# Tuning an antibody against an acyl carrier protein

Our target is an acyl carrier protein from Actinomycetes: MPVQEQDISRIWADIIGIPEADIHTNFFDLGGHSLQLMEVVARLNEQLGIDVDVLALMEYPTVAEFTSHWNERDQA

Our starting binder is an antibody Fv: VH: EVQLLESGGGLVQPGGSLRLSCAASGFTVRDYYMSWVRQAPGKGLEWVSAISDDGGRTYYADSVKGRFTISRDNSKNTLYLQMNSLRAEDTAVYYCAKHHNFSTYWGQGTLVTVSS VL: DIQMTQSPSSLSASVGDRVTITCRASQSIDAILNWYQQKPGKAPKLLIYAASILQSGVPSRFSGSGSGTDFTLTISSLQPEDFATYYCQQISASIIFTFGQGTKVEIK

Predicted complex (target, then binder):
Amino acid sequence: MPVQEQDISRIWADIIGIPEADIHTNFFDLGGHSLQLMEVVARLNEQLGIDVDVLALMEYPTVAEFTSHWNERDQA
Amino acid sequence: EVQLLESGGGLVQPGGSLRLSCAASGFTVRDYYMSWVRQAPGKGLEWVSAISDDGGRTYYADSVKGRFTISRDNSKNTLYLQMNSLRAEDTAVYYCAKHHNFSTYWGQGTLVTVSS
Amino acid sequence: DIQMTQSPSSLSASVGDRVTITCRASQSIDAILNWYQQKPGKAPKLLIYAASILQSGVPSRFSGSGSGTDFTLTISSLQPEDFATYYCQQISASIIFTFGQGTKVEIK
């Protein structure tokens, strides 16, 4: 199920507690920390219906990188 | 129920090769980060290698880089570790591990003995 | 590579004792750290993940804390089944999952 950068960015911004999450800035450089990624996983499932592993968010740590990675996966 | 079953261990001479398999059930290997972890007799745990959820990235400990190759066969739901140029210090029980977020699930291990 | 150093390497304790094991990373990790218990001849068992979250089915006498470079596993009241070797593992680096050298907890 494809996802949109704007939706991902909104989720990141909400969880980190910032007004906007630049799509090319690393989640950790935006002020996020590793434990918050578990909240991101839960929110992505709840709001977007996708089942994402925290390690993928760590490996693709910008909104742009993660979105490209997810949308290029072989998914139903 | 997540289950991981390692196989392919045995006795091999220095300089030899061996391929370990990890048959997975209860989940689809292609959807998760997977690792190999080893433990030499009487020693601690040592992470060896990992493969990403889409297989696009592989990672190796310095001690095995250039000699070991992690891979998977999605049609068989199986993870592999190809071990070449084996040394006595590679003697260990090798565990397959599945990552799920920060949690991990482990197999029972398979013993590799590298000895003349 | 990030090195994980556990302290102490071994300890002797009695049933009922409070036990504290520490794990130090060679660099600050924006990482979540796991704790494992291993008994002879068995695969490691996950106790704590994400530094402080107790794995399902693990007794509440186990707890974890810490961040940055210093992490702690605490057993509030040691039980006979807790005599084992304990390992920390760094998870935060997407390319390296490094273990501490282990802490053996023995019966006094």

The site is mostly helical, running from S34 and M38 across V54, L55, M58 and E59 to H69 and R73. Antibody residues carry HC or LC, for heavy or light chain, and are numbered sequentially along each; unprefixed residues are the target's. Every structure and outcome here comes from computation, not experiment. Each mutant is built on the best design so far, the reference, which changes only when I say so.

## 1. LC D30E

LC D30, in CDR-L1, rests against F28 and makes a backbone hydrogen bond to S34. Relative to the reference, LC D30E is predicted to be an equivalent binder. Glutamate keeps the charge and the F28 contact but drops the bond, which seems dispensable.

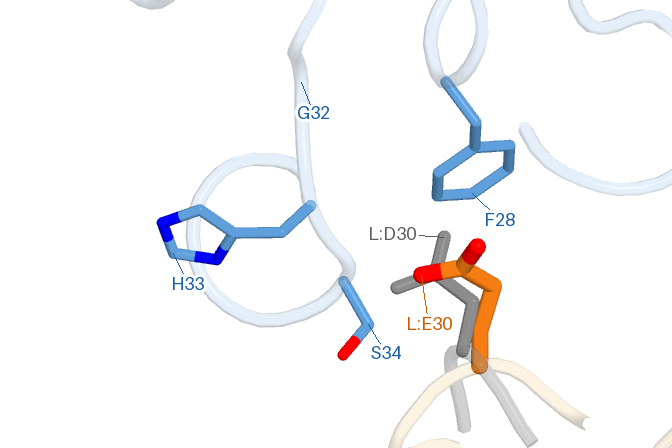
LC D30E near F28 and S34, with the old side chain gray, the new one orange and target residues blue. In every panel, a dashed line is a polar contact in that particular model; the description keeps to bonds found in a majority of the models.

## 2. HC S52H and HC N101Y

HC S52 grazes E59, while HC N101, in CDR-H3, hydrogen-bonds to D53 and the V54 backbone and lies against V54. The computed verdict on these replacements: a loss. No reliable pose emerges, so I can only guess that one or both larger side chains fail to fit.

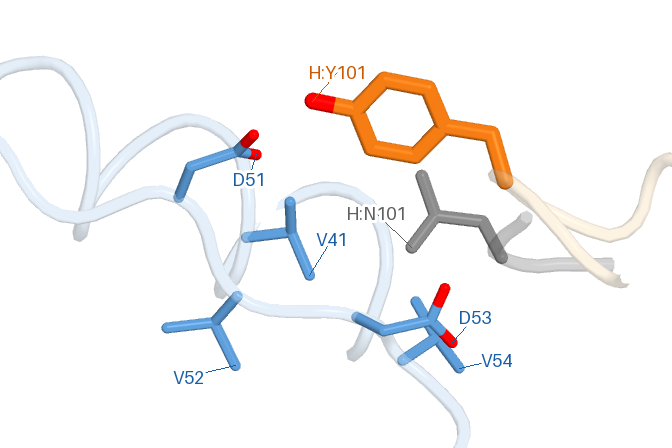
HC N101Y, laid onto the earlier design's pose, near D53 and V54.

## 3. HC Y33N

HC Y33, in CDR-H1, covers L55, A56 and E59 and hydrogen-bonds to E59. The HC Y33N replacement reduces predicted affinity. Asparagine keeps the bond and touches L55, but the remaining packing goes, as does the salt bridge from HC R57 to E59. A hydrogen bond apparently cannot stand in for the ring.

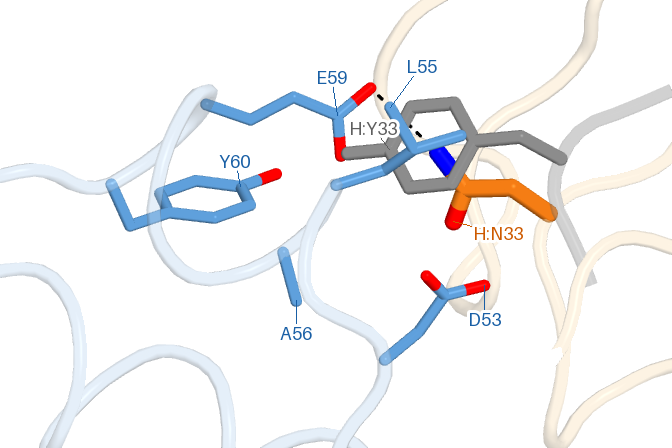
HC Y33N beside L55, A56 and E59.

## 4. HC D53S and LC S92P

HC D53 hydrogen-bonds to H69 and forms a salt bridge with R73; LC S92 brushes M58. As I read the prediction, this pair is a non-event for binding. Serine makes no lasting contact and proline still only brushes M58, suggesting that the aspartate's polar links add little.

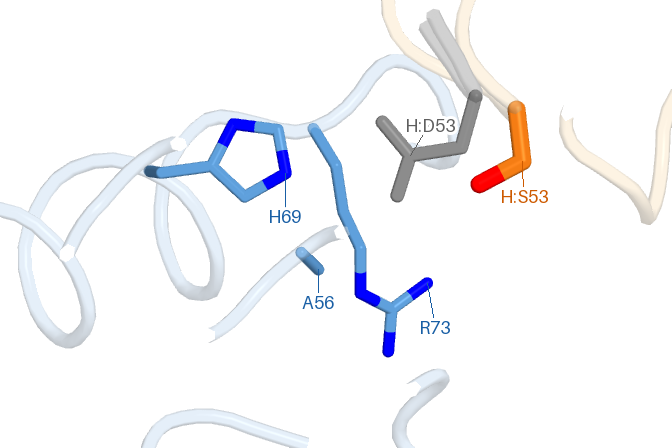
HC D53S near H69 and R73.

## 5. HC Y33K and LC S94D

This mutant replaces the tyrosine over L55, A56 and E59, along with LC S94, which has no stable contact. The modelled complex appears about as stable as the reference. Lysine touches L55 and pairs with E59, while HC R57 moves its salt bridge to E65, perhaps offsetting the lost ring. LC D94 stays unengaged.

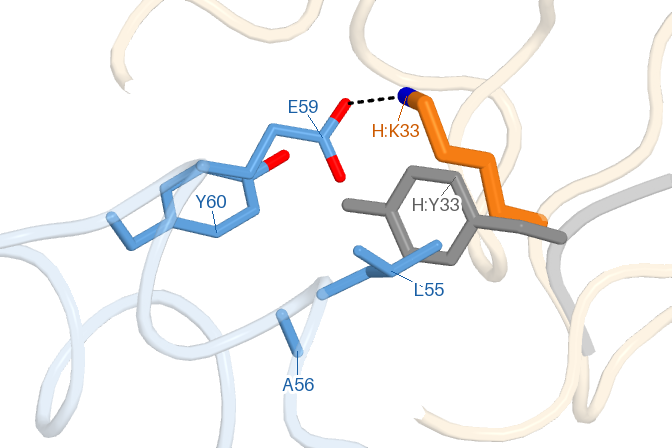
HC Y33K beside L55 and E59.

## 6. HC Y33I and HC Y59T

Both tyrosines press against E59 and hydrogen-bond to it. In the model, the double mutant binds less favorably than the reference. Isoleucine touches only L55, and threonine holds nothing steadily. Stripping two partners from E59 probably costs more than new contacts elsewhere repay, though I cannot divide the blame.

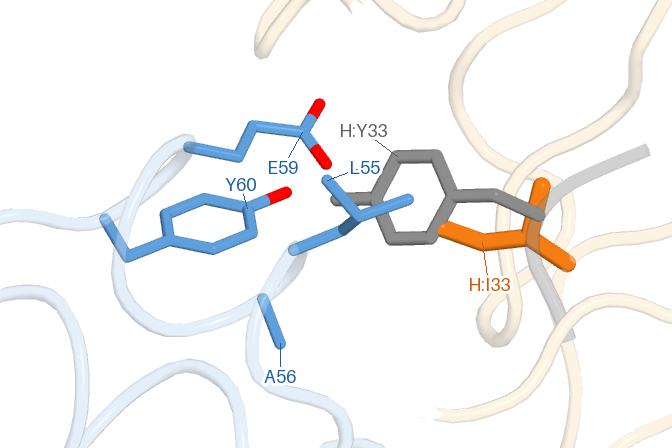
HC Y33I beside L55, A56 and E59.

## 7. HC H99W

HC H99, in CDR-H3, sits against L55. HC H99W makes a binder predicted to match the reference. Tryptophan also sits on L55, while HC D54 lets go of H69. The larger ring seems to fit without finding another partner.

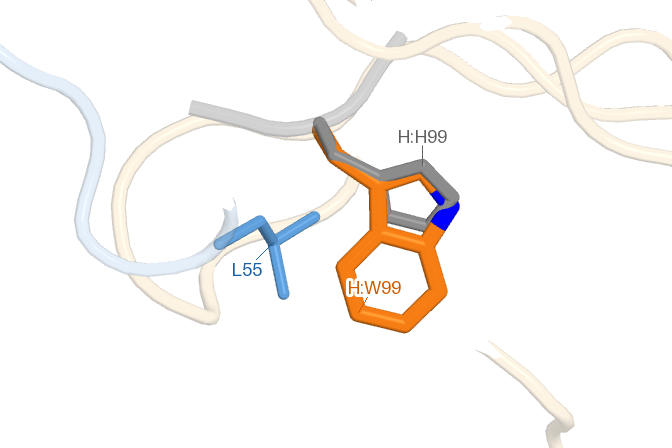
HC H99W next to L55.

## 8. HC Y33F and LC I53T

HC Y33 bonds to E59 through its hydroxyl, and LC I53 just reaches L35. The computed verdict: neutral. Phenylalanine still covers L55, A56 and E59 without that bond, and threonine makes no lasting contact. I infer that the ring matters more than its hydroxyl.

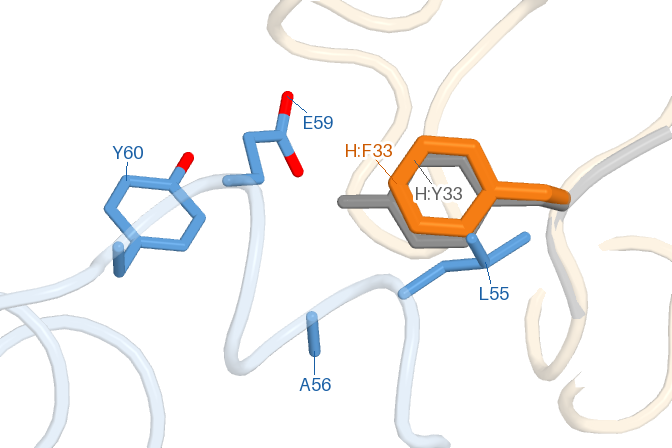
HC Y33F beside L55, A56 and E59.

## 9. HC Y33N and HC N101I

Here we replace the ring over L55, A56 and E59 together with the asparagine bonded to D53 and V54. The pair sharply reduces predicted affinity, and no trustworthy pose remains. HC Y33N alone costs less, so isoleucine likely adds to the damage, perhaps because its branched side chain cannot hydrogen-bond to the V54 backbone.

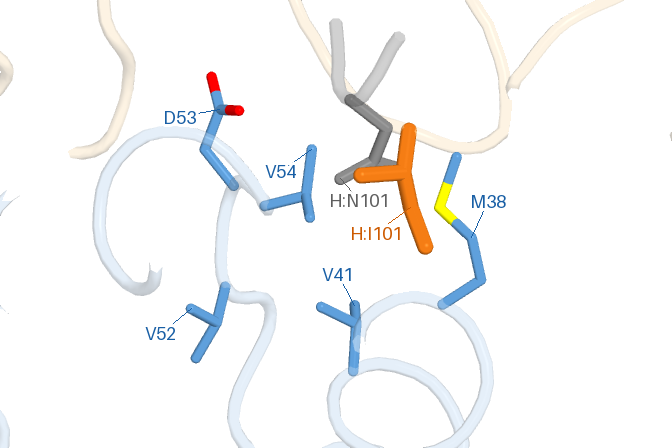
HC N101I near M38, D53 and V54.

## 10. LC I32L and LC Y49K

LC I32, in CDR-L1, leans on S34, and framework residue LC Y49 skims M38. The way I read the model, this pair is a gain for binding, and it becomes the reference. Leucine keeps S34 and also reaches M58, while lysine still only skims M38. Nearby, LC F97 picks up L55. Leucine's different branching plausibly improves hydrophobic packing, but neither replacement is tested alone.

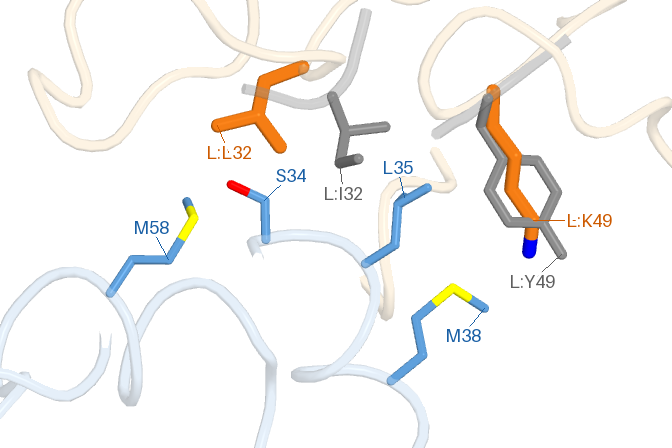
LC I32L and LC Y49K near S34, M38 and M58.

## 11. HC D31W and LC I95K

HC D31 forms a salt bridge with R73, and LC I95, in CDR-L3, lies against E59. Carrying both replacements, the modelled complex appears less stable than the reference. Tryptophan trades the bridge for packing on R73, and lysine finds no stable partner despite the nearby acid. Either change could be responsible.

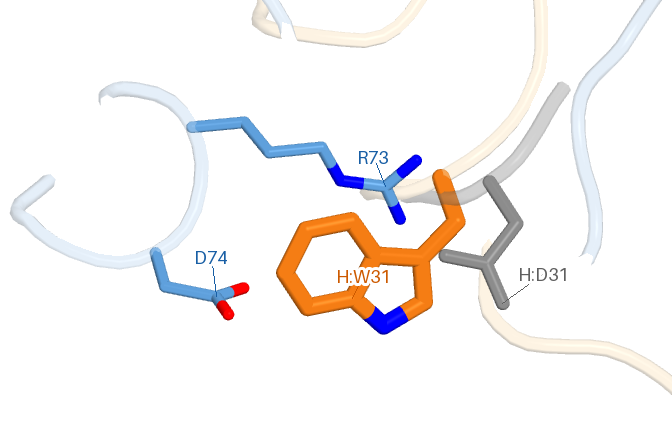
HC D31W near R73 and D74.

## 12. HC D54S and LC K49Y

HC D54, in CDR-H2, touches and hydrogen-bonds to H69; LC K49 skims M38. This mutant is computed to bind about as favorably as the reference. Serine touches R73 instead, and the restored tyrosine has no steady contact. That hints, without proof, that LC L32 supplies the earlier gain.

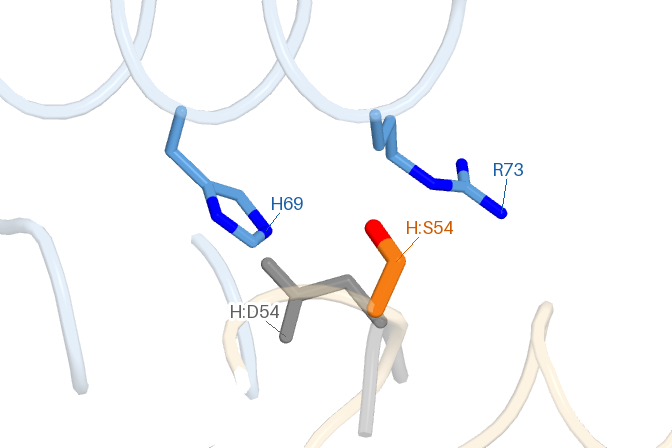
HC D54S near H69 and R73.

## 13. HC D54Y

We return to the aspartate on H69, this time by itself. HC D54Y makes a better predicted binder and becomes the reference. Tyrosine lies against R73 and hydrogen-bonds to it, while HC N101 regains its hold on V54. An aromatic ring offers arginine a broad face, which may explain why it helps where serine does not.

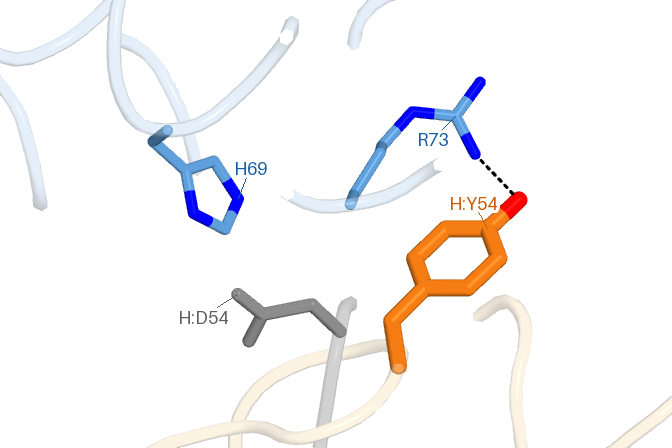
HC D54Y near H69 and R73.

## 14. HC T28R and LC I95L

HC T28 has no lasting contact, and LC I95 now rests on L55. The computed verdict: a gain, so both replacements enter the reference. Arginine stays unengaged, while leucine settles against E59 and HC Y33 gives up A56 and E59. HC Y54 also gains hydrogen bonds to H69. The benefit may lie in this rearrangement, but I cannot credit either replacement separately.

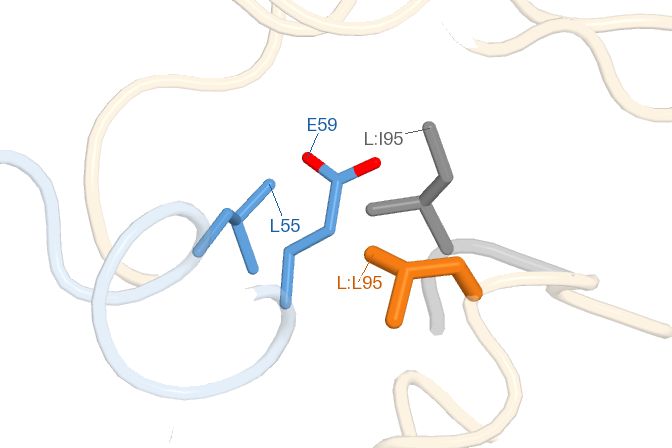
LC I95L near L55 and E59.

## 15. LC F97Y

LC F97, in CDR-L3, packs against L55. The LC F97Y replacement lowers predicted affinity. Tyrosine scarcely reaches L55, and HC S52 loses a hydrogen bond to E59, although HC Y33 recovers its old contacts. A hydroxyl is probably unwelcome in this nonpolar spot.

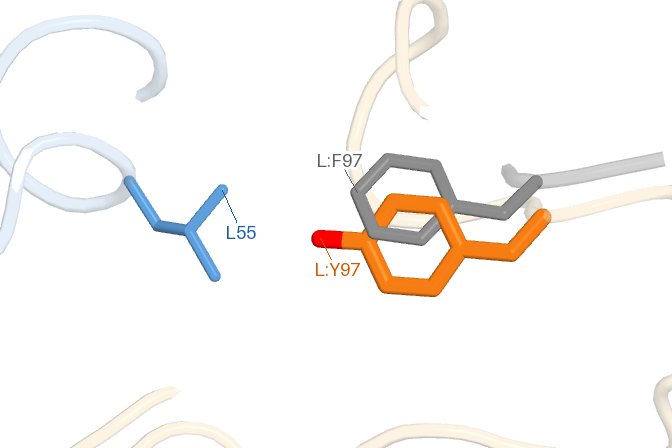
LC F97Y next to L55.

## 16. LC I91L

LC I91 makes only glancing contact with M58. To my eye, the prediction makes LC I91L a non-event. Leucine is just as peripheral, so its altered branching presumably has little to act on.

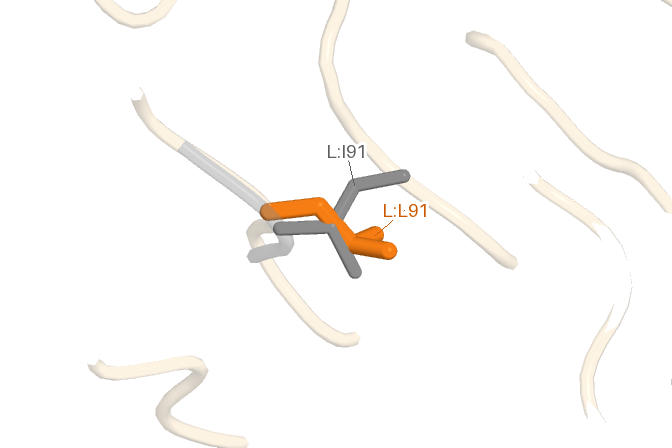
LC I91L, with no target residue close enough to draw.

## 17. HC T104S and LC A31S

HC T104 has no stable contact, and LC A31 makes a backbone hydrogen bond to S34. With both serines, the modelled complex appears about as stable as the reference. HC S104 stays unengaged. LC S31 keeps the bond and adds L35, but LC D30 loses a hydrogen bond to S34, possibly an even trade.

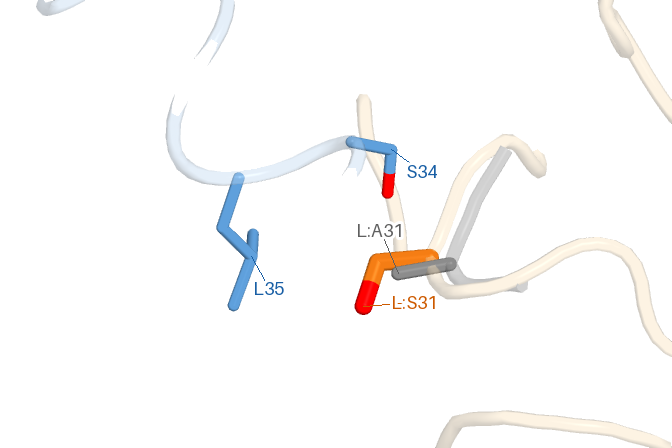
LC A31S beside S34 and L35.

## 18. HC Y33R

In the current reference, HC Y33 touches only L55. The HC Y33R mutant is modelled to bind less favorably. Arginine keeps L55 and forms a salt bridge with E59, but HC S52 loses its bond to E59 and HC Y54 its bonds to H69. As with lysine, the bridge brings no net gain; here it seems to come at its neighbors' expense.

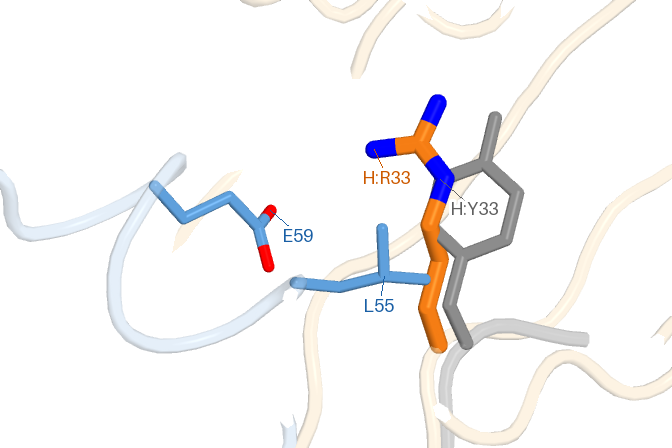
HC Y33R beside L55 and E59.

## What the target wants

The best design comes from mutant 14 and carries HC T28R, HC D54Y, LC I32L, LC Y49K and LC I95L. It is predicted to bind far better than the start, with a confidently modelled interface.

Its sequence is: VH: EVQLLESGGGLVQPGGSLRLSCAASGFRVRDYYMSWVRQAPGKGLEWVSAISDYGGRTYYADSVKGRFTISRDNSKNTLYLQMNSLRAEDTAVYYCAKHHNFSTYWGQGTLVTVSS VL: DIQMTQSPSSLSASVGDRVTITCRASQSIDALLNWYQQKPGKAPKLLIKAASILQSGVPSRFSGSGSGTDFTLTISSLQPEDFATYYCQQISASLIFTFGQGTKVEIK

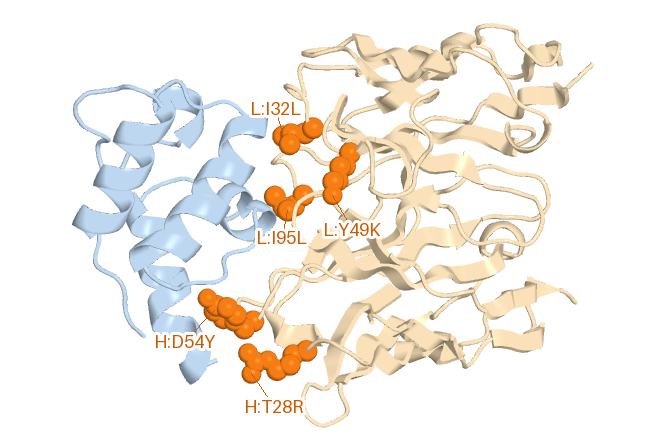
The final complex, with the target pale blue, the binder pale orange and side chains that differ from the start as orange spheres.

The predictions favor hydrophobic cover across the middle of the site: HC F102 on M38 and V54, LC L32 on M58, and rings at HC 33, HC 99 and LC 97 around L55. They favor a compact polar residue, asparagine, at HC 101 beside D53 and V54, and tyrosine at HC 54 against H69 and R73. E59 is held by hydrogen bonds from HC S52, HC R57 and HC Y59, with LC L95 packed alongside.

They argue against asparagine or arginine at HC 33, a hydroxyl at LC 97 and removing both tyrosines near E59. Less certainly, since those replacements come in pairs, they disfavor bulky hydrophobic residues at HC 101. In these models, a new salt bridge to E59 earns nothing overall, while the gains come with leucine and aromatic packing.